Q: The target is a single-stranded DNA-binding protein from Oligoflexus: MSSVNKAILVGNLGKDPVLTFTHTGTAVCKFSLATTDQWTDESGQRHQKTEWHNIVVWKKQAENVSRYLTKGSPIYLEGKIRHQSWDAQDGSKRYSTEIHADEVKFLGTRREESPPPDQVSGGNRGSGRNLRIEGEFGNQDFPADIPF

The starting design is a 76-residue minibinder: GLSTRTLRFPVYFRSNGRLVRITIPVRVESEEDAEFYIDVEDIRRISPNVFDVEYPLIEEDDGRIRRRDFRARVRQ

Here is the predicted structure of the unmutated complex.
């Protein structure tokens, strides 16, 4: 029997991303993502509901998200839903749901005619030691001595 | 059996429109992977090169996830 575990989201970052690393050196970035539904009920009243999602991004994509996106940035992602639970000290059971991204696409508005980064090839080719295929995105406002 | 050790984690975030790097010392009690997550709102600039940070440390122990909250003051 086969199965599917897939989430597909388009939304906006709720806060500026923070890049961290595991103690083994793997880059990780977590952020909240807002998706907003709007509808009109049968009485003609408009409704709006925002859902918040906990997103985890790994490796080169984590570095890219932290470099290029900020609070409010639009993003497309695909990932897997992961549920966690633990027993808190007070005896209650606590739950967390995360979406671990497999693919991320930036949907931001270009501030001018910035060319798409032609060095970014969508680094799902098993990069090993050859990280040049995941290279820098095009225009950046960062100083040249920013470490990445 | 392993003893407690201190690891240093680089953290990158935007502050006042600039990319900032700080290093957070984290005391790890397990040999297994440990990770922590930092919300940008839990990072406070105290002076030009000094930050207060609050963060959870998440450790997995025998299939169970344990979460502890820490505070640190770090100099860039």
């Amino acid at each position: 029997m086969s199965s599917v575990n897939k989430a597909i989201l388009v939304g906006n970052l709720g806060k500026d991303p923070v890049l961290t690393f595991t103690h083994t050196g793997t880059a990780v970035c977590k952020f909240s993502l807002a998706t907003t539904d709007q509808w009109t009920d049968e009485s003609g009243q408009r409704h709006q509901k925002t859902e918040w999602h906990n997103i985890v991004v790994w490796k080169k994509q984590a570095e890219n998200v932290s470099r290029y996106l900020t609070k409010g940035s639009p993003i497309y992602l695909e990932g897997k839903i992961r549920h966690q639970s633990w027993d808190a000290q007070d005896g209650s059971k606590r739950y967390s749901t995360e979406i671990h991204a497999d693919e991320v696409k930036f949907l931001g508005t270009r501030r001018e005619e910035s060319p798409p980064p032609d060095q970014v090839s969508g680094g799902n080719r098993g990069s090993g030691r050859n990280l040049r295929i995941e290279g820098e995105f095009g225009n950046q406002d960062f100083p040249a001595d920013i470490p990445f | 059996g392993l003893s407690t050790r201190t690891l240093r984690f680089p953290v990158y975030f935007r502050s006042n429109g600039r990319l900032v790097r700080i290093t957070i010392p984290v005391r790890v009690e397990s040999e297994e992977d440990a990770e922590f997550y930092i919300d940008v709102e839990d990072i406070r600039r105290i002076s030009p090169n000094v930050f207060d940070v609050e963060y959870p440390l998440i450790e997995e122990d025998d299939g169970r996830i344990r979460r502890r909250d820490f505070r640190a003051r770090v100099r860039q």

How does it sit on the target?

A: The structures and changes in binding described here are all computed, not measured. The binder's first strand lies along target residues Val18 to His23, with a backbone hydrogen bond between binder Tyr12 and target Leu19. Its third strand also covers target Val18 and offers acidic side chains to target Lys15 and Lys30. This design is our initial parent sequence, meaning the best so far, against which each mutant is compared.

Q: In the third strand, binder Glu35 forms a salt bridge with target Lys30, Val40 rests against target Lys15 and Val18, and Glu41 pairs with that same Lys15. Does binding survive p.Glu35Phe, p.Val40His and p.Glu41Tyr intact?

A: No, it is predicted to weaken, so the parent sequence stays. No reliable pose emerges. Trading acids for rings beside the target's lysines may cost attraction, but the mutations cannot be judged separately.

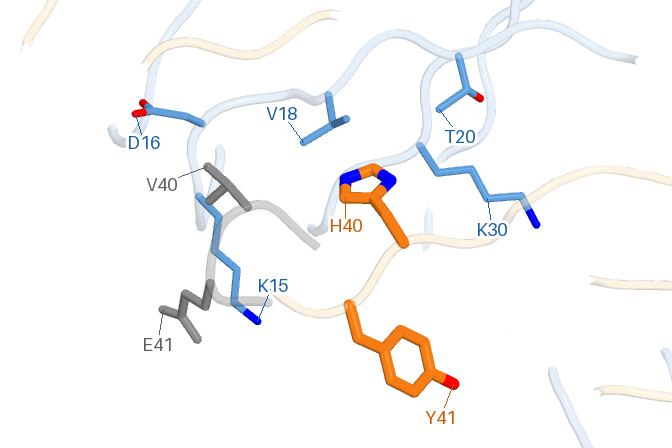
Mutations p.Val40His and p.Glu41Tyr are overlaid on the parent pose, with old side chains gray, new ones orange, and target Lys15, Asp16, Val18, Thr20 and Lys30 blue. Each close-up shows one of several predicted models, with close polar atoms joined by dashes; only those that persist from model to model count as bonds in the text.

Q: Binder Tyr37, on the same strand, leans on target Lys30. What is your verdict on p.Tyr37Asp with p.Val40Trp and p.Glu41Gln: a help, a hindrance, or neither?

A: A predicted hindrance, and the mutant is dropped. Its placement is uncertain, though glutamine cannot keep the salt bridge to target Lys15, and tryptophan may be too bulky for valine's place.

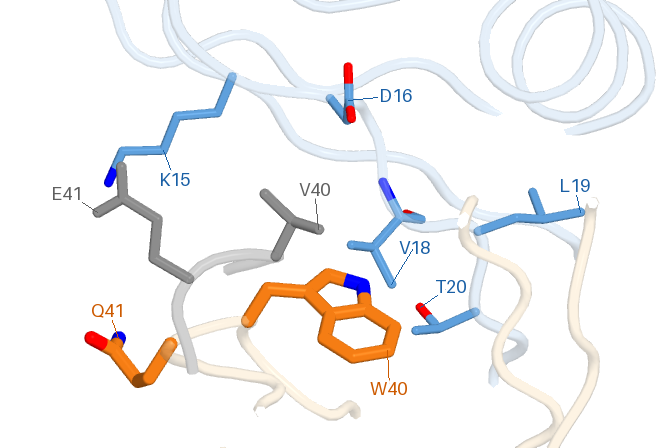
Mutations p.Val40Trp and p.Glu41Gln are overlaid on the parent pose near target Lys15, Asp16 and Val18.

Q: Binder Phe13 touches target Val18, and binder Leu19, in the second strand, touches target Phe142 and Ile146. If we introduce p.Phe13Asn, p.Leu19Gly and p.Val40Phe, should we expect improvement?

A: No, expect a steep decline, with no dependable pose, so none is kept. Removing hydrophobic side chains and putting flexible glycine in a strand could both contribute.

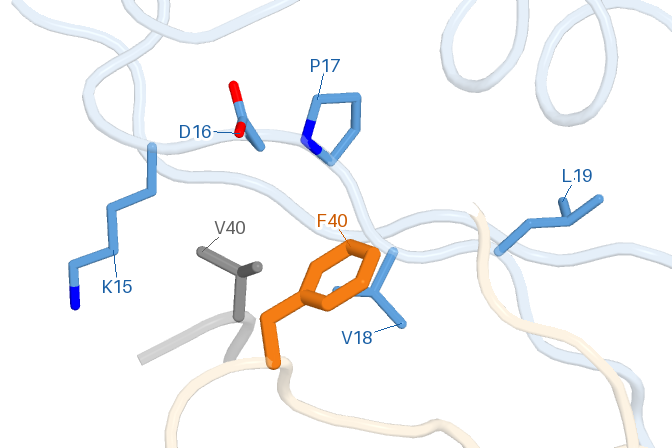
Mutation p.Val40Phe is overlaid on the parent pose beside target Lys15 through Leu19.

Q: Does binding survive p.Val40Asn alone, which replaces the valine against target Lys15 and Val18?

A: Yes, essentially intact in the prediction, and without a gain the parent sequence stays. The binder shifts, and its Asn40 meets target Asp16. A hydrophobic side chain seems dispensable here.

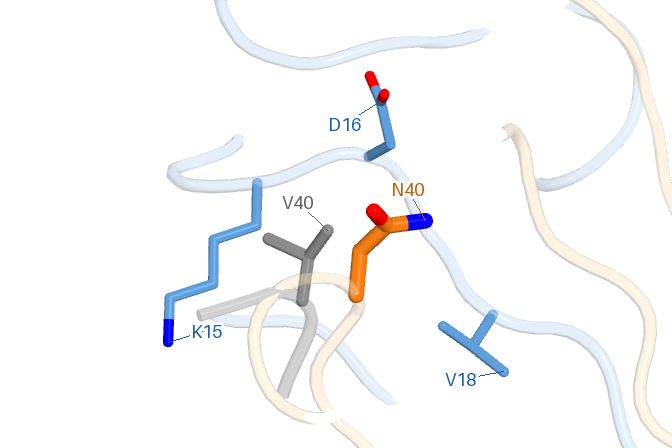
Mutation p.Val40Asn is shown with target Lys15, Asp16 and Val18.

Q: Binder Phe13 and Ile38 both contact target Val18. Are p.Phe13Tyr and p.Ile38Ala a help, a hindrance, or neither?

A: Neither, as modelled, and they are not retained. Binder Tyr13 still meets target Val18, while Ala38 only grazes target Thr20. In the shifted pose, binder Glu35 and Phe36 gain hydrogen bonds to target Thr24 and His23 respectively, perhaps offsetting binder Asp39's lost salt bridge to target Lys15.

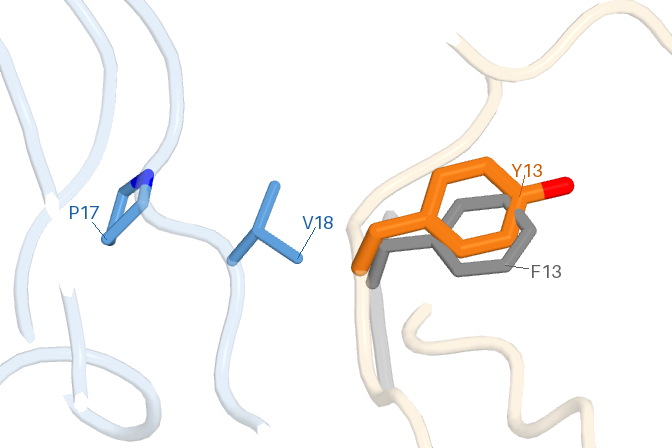
Mutation p.Phe13Tyr is shown near target Pro17 and Val18, with the parent overlaid on the new pose.

Q: Binder Pro10 lies against target Phe21, and binder Ile65 brushes target Trp86. Binder Arg14 hydrogen-bonds to the backbone of target Arg67 and touches target Thr70 and Phe142. Should we expect improvement from p.Pro10Ile, p.Arg14Asn and p.Ile65Met?

A: No, expect much weaker binding, and the parent sequence stands. The mutant cannot be placed reliably. Asparagine may fall short of arginine's partners, though either accompanying mutation could also matter.

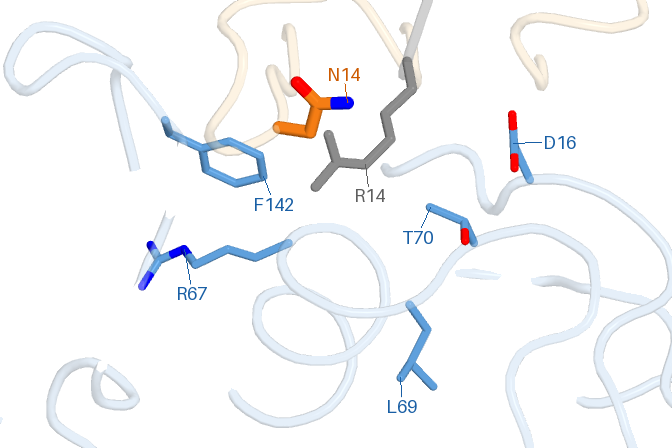
Mutation p.Arg14Asn is overlaid on the parent pose near target Arg67, Thr70 and Phe142.

Q: Binder Tyr12 contacts target Leu19, Phe21 and Pro147, Glu32 skims target His23 from a loop, and Glu41 pairs with target Lys15. Does binding survive p.Tyr12Glu, p.Glu32Pro and p.Glu41Gln intact?

A: No, predicted binding falls sharply, and the mutant is set aside. Without a trustworthy pose, the cause is unclear. Proline could distort the loop, and glutamine gives up a charge pair.

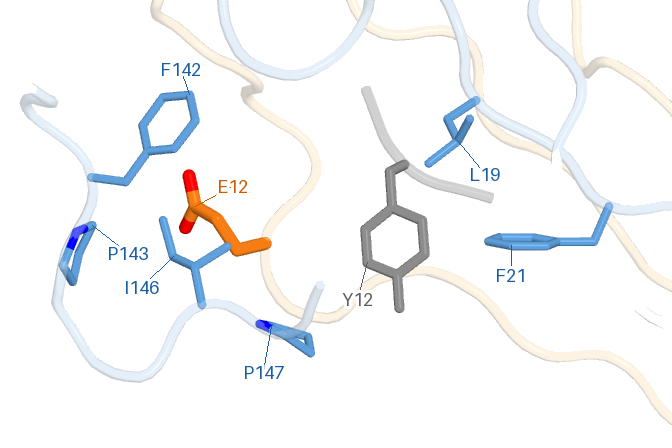
Mutation p.Tyr12Glu is overlaid on the parent pose near target Leu19, Phe21 and Pro147.

Q: What is your verdict on p.Phe13Val, which shrinks the first-strand side chain resting on target Val18?

A: Neither help nor hindrance is predicted, so the parent sequence stays. Valine keeps that contact, suggesting the ring is unnecessary. As the pose shifts, binder Phe36 gains backbone hydrogen bonding to target His23, while binder Asp39 leaves target Lys15.

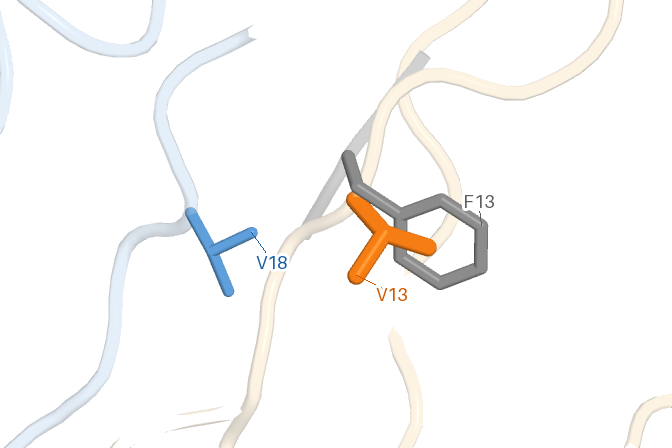
Mutation p.Phe13Val is shown beside target Val18, with the parent overlaid on the new pose.

Q: Binder Asp33 sits in a loop against target His23. If we introduce p.Asp33Gln, should the binder improve?

A: No, expect a large decline, so aspartate stays. There is no credible pose to explain why. The short acid may suit the target histidine or hold the loop's shape in a way that longer, neutral glutamine cannot.

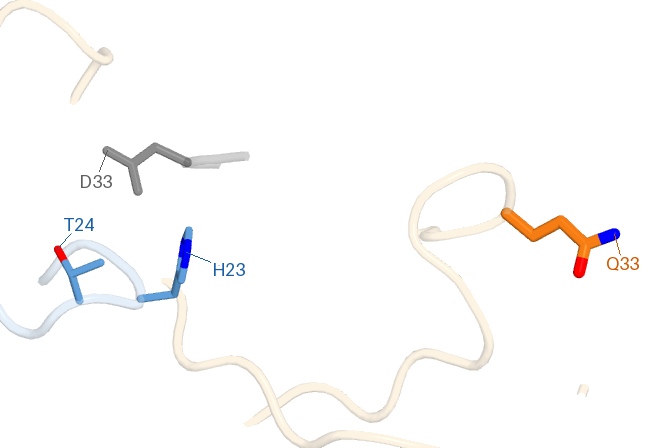
Mutation p.Asp33Gln is overlaid on the parent pose beside target His23 and Thr24.

Q: Does binding survive p.Arg14Asn by itself, given the arginine's contacts with target Arg67, Thr70 and Phe142?

A: No, it is predicted to weaken greatly, and the mutation is rejected. The pose becomes uncertain, but asparagine probably lacks the reach to bond to the target backbone. This mutation alone could account for the decline seen when it accompanies p.Pro10Ile and p.Ile65Met.

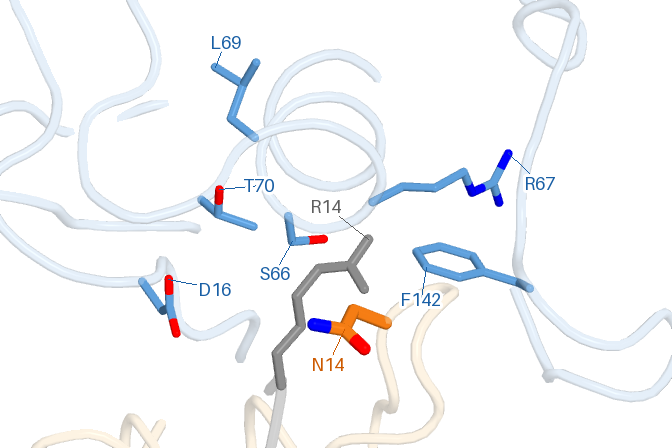
Mutation p.Arg14Asn is overlaid on the parent pose near target Ser66, Arg67, Thr70 and Phe142.

Q: And your verdict on p.Tyr12Glu alone, replacing the ring against target Leu19, Phe21 and Pro147?

A: A large help in the prediction, and this mutant becomes the parent sequence. Binder Glu12 keeps the backbone hydrogen bond and packing with target Leu19 and adds a salt bridge to target Arg67, the likely source of the gain.

The pose also shifts. Binder Phe36 bonds backbone to backbone with target His23, binder Phe9 leaves target Phe21, and binder Arg21 approaches the like charge of target Arg67. The earlier decline with this mutation therefore seems to depend on p.Glu32Pro, p.Glu41Gln or both.

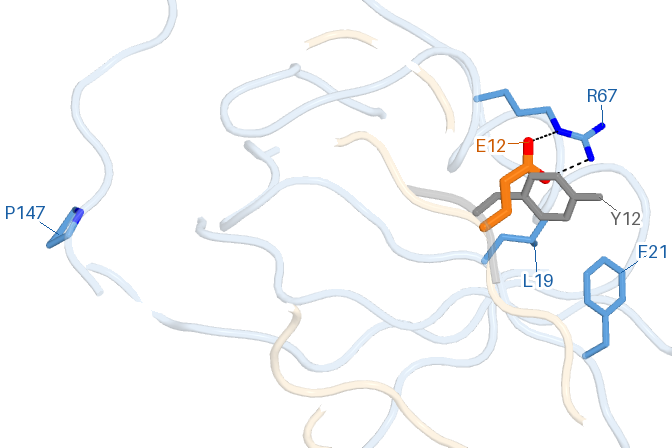
Mutation p.Tyr12Glu is shown with target Leu19, Phe21, Arg67 and Pro147.

Q: Binder Glu35 now rests on target His23. If we introduce p.Glu35Ile, should we expect improvement?

A: No, expect no meaningful change, and the parent sequence stays. Isoleucine touches target Thr22 and His23 in a shifted pose, so the acid appears unnecessary, but the added contact brings no evident benefit.

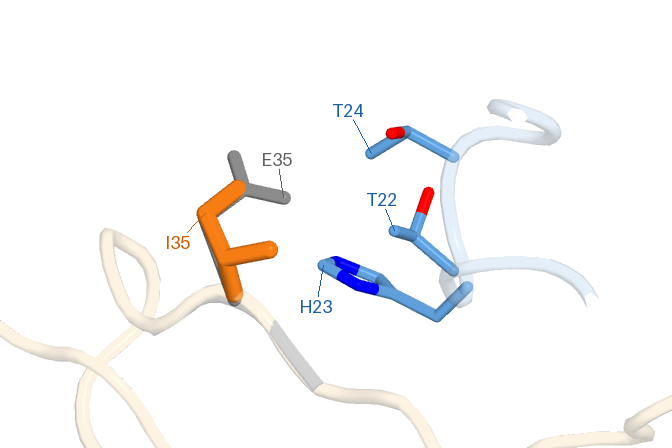
Mutation p.Glu35Ile is shown near target Thr22, His23 and Thr24, with the parent overlaid on the new pose.

Q: Binder Phe36 holds target His23 through its backbone, while binder Pro48, in a loop, has no consistent target contact. Does binding survive p.Glu35Ile combined with p.Phe36Leu and p.Pro48Arg?

A: Yes, and it is predicted to improve, so all three enter the parent sequence. Binder Leu36 keeps the backbone bonding and also nestles against target His23, Ile35 meets target Thr22, and Arg48 finds no lasting partner. Elsewhere, binder Glu60 gains a salt bridge to target Arg82, and binder Arg21 is no longer close to target Arg67.

Better packing and charge pairing may explain the gain. Since p.Glu35Ile alone is neutral, at least one of its companions seems necessary.

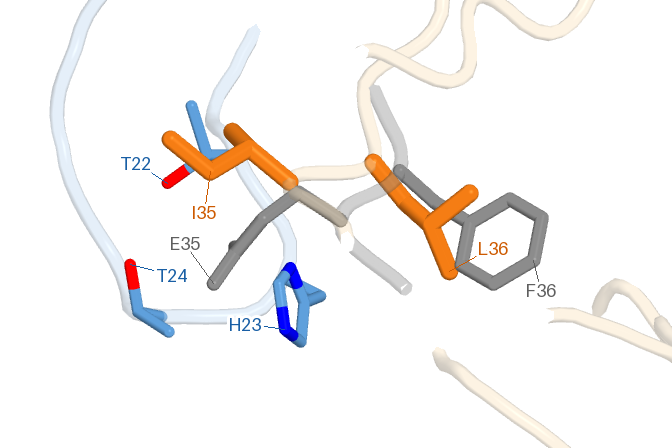
Mutations p.Phe36Leu and p.Glu35Ile are shown with target Thr22, His23 and Thr24.

Q: Binder Phe9 and Leu36 both touch target His23, and binder Asp39 now pairs with target Lys30. Are p.Phe9Leu, p.Leu36Asp and p.Asp39Gly a help, a hindrance, or neither?

A: A severe hindrance, as computed, and they are discarded. Binder Leu9 still reaches target His23, but Asp36 loses its hold there, hydrogen bonds included, and Gly39 only grazes target Thr20 and Lys30. Loosening the third strand at both places is a plausible cause.

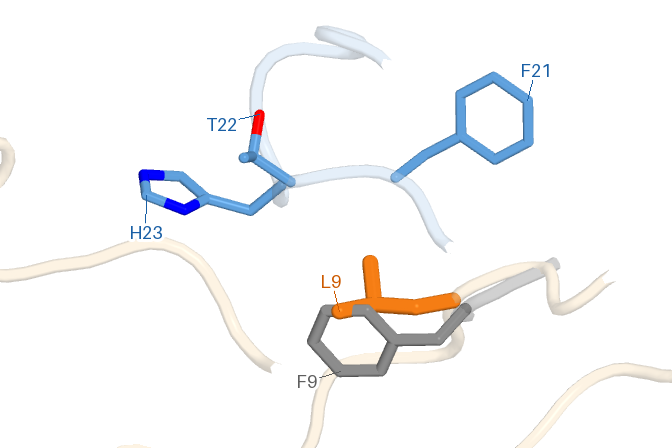
Mutation p.Phe9Leu is shown with target Phe21, Thr22 and His23.

Q: Binder Val11 contacts target Thr20, Asp39 has its bridge to target Lys30, and Glu41 now hardly reaches target Lys15. Should we expect improvement from p.Val11Leu, p.Asp39Glu and p.Glu41Asp?

A: No, expect a large decline, leaving the parent sequence unchanged. Each mutation preserves chemical character, so length and shape probably matter somewhere among them, but there is no reliable pose to show where.

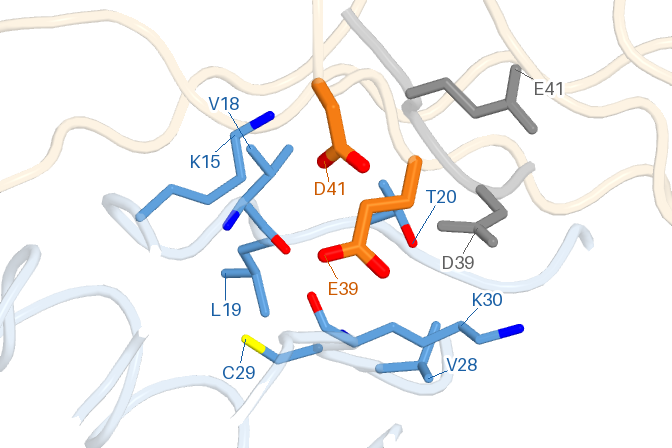
Mutations p.Asp39Glu and p.Glu41Asp are overlaid on the parent pose near target Lys15, Thr20 and Lys30.

Q: Binder Arg14 still bonds to the backbone of target Arg67 and touches target Thr70. Does binding survive p.Arg14Gln intact?

A: No, modelled binding is far weaker and the placement doubtful, so arginine stays. Glutamine is longer than asparagine yet also fares poorly, suggesting a need for arginine's full reach, its charged tip, or both.

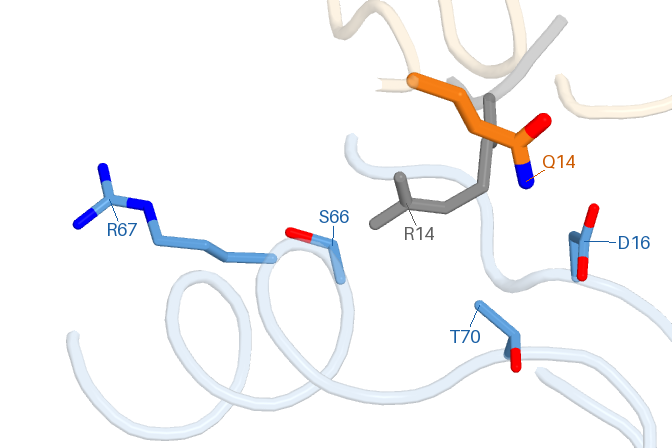
Mutation p.Arg14Gln is overlaid on the parent pose near target Asp16, Ser66, Arg67 and Thr70.

Q: Binder Ser3 and Pro56, in the first and fourth strands, make no persistent target contact. What is your verdict on p.Ser3Ile with p.Pro56Gln?

A: A predicted help, and both join the parent sequence. Their own contacts hardly explain it, since Ile3 has no regular partner and Gln56 just brushes target Trp86.

The pose shifts, adding hydrogen bonds from binder Arg5 to target His23, binder Pro10's backbone to target Thr20, and binder Arg67 to target Gln84. Binder Val11 leaves target Thr20, and binder Ile43 leaves target Val18. Isoleucine favors strands, and replacing proline restores a backbone hydrogen-bond donor, so the effect may come through the binder's own sheet.

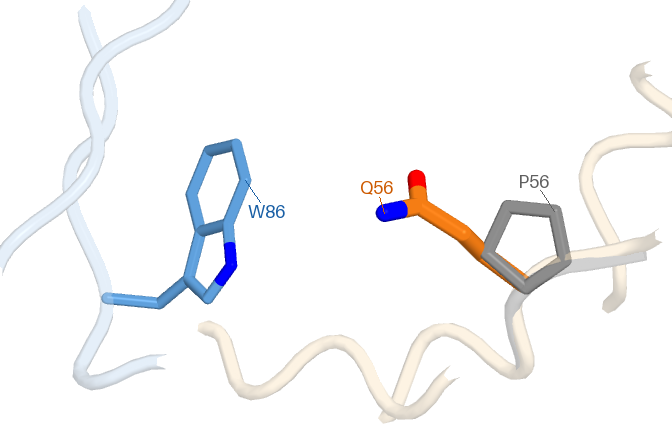
Mutation p.Pro56Gln is shown beside target Trp86, with the previous parent overlaid on the new pose.

Q: Which design comes out best overall?

A: The one carrying p.Ser3Ile, p.Tyr12Glu, p.Glu35Ile, p.Phe36Leu, p.Pro48Arg and p.Pro56Gln. Its interface is confidently modelled, and it is predicted to bind far better than the starting design.

Its sequence is: GLITRTLRFPVEFRSNGRLVRITIPVRVESEEDAILYIDVEDIRRISRNVFDVEYQLIEEDDGRIRRRDFRARVRQ

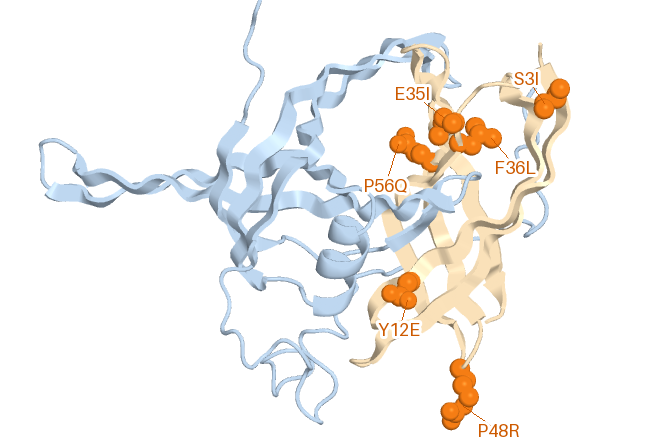
The whole final complex is shown with the target pale blue, the binder pale orange, and side chains that differ from the start as orange spheres.

Q: What does this target want from a binder?

A: The predictions favor backbone pairing with target Leu19 and His23, from binder positions 12 and 36. The clearest side-chain preferences on the binder are glutamate at 12 to meet target Arg67, arginine at 14 to reach that residue's backbone and, at least in the starting design, aspartate at loop position 33.

The favored design also places hydrophobic binder Leu7, Phe9, Ile35 and Leu36 around target Thr22 and His23, and binder Tyr37 against target Val28 and Trp58. Binder Asp39, Glu60 and Arg67 pair with the opposite charges of target Lys30, Arg82 and Glu98 respectively, though their separate contributions are untested. Near target Val18, the starting design is more forgiving, accepting valine at 13 or asparagine at 40.

The predictions argue against neutral amides at binder positions 14 and 33, and against combinations that strip the third strand of its hold on target His23 and Lys30. Even conservative swaps can be costly together, and a mutation from a poor combination can still deserve a test alone.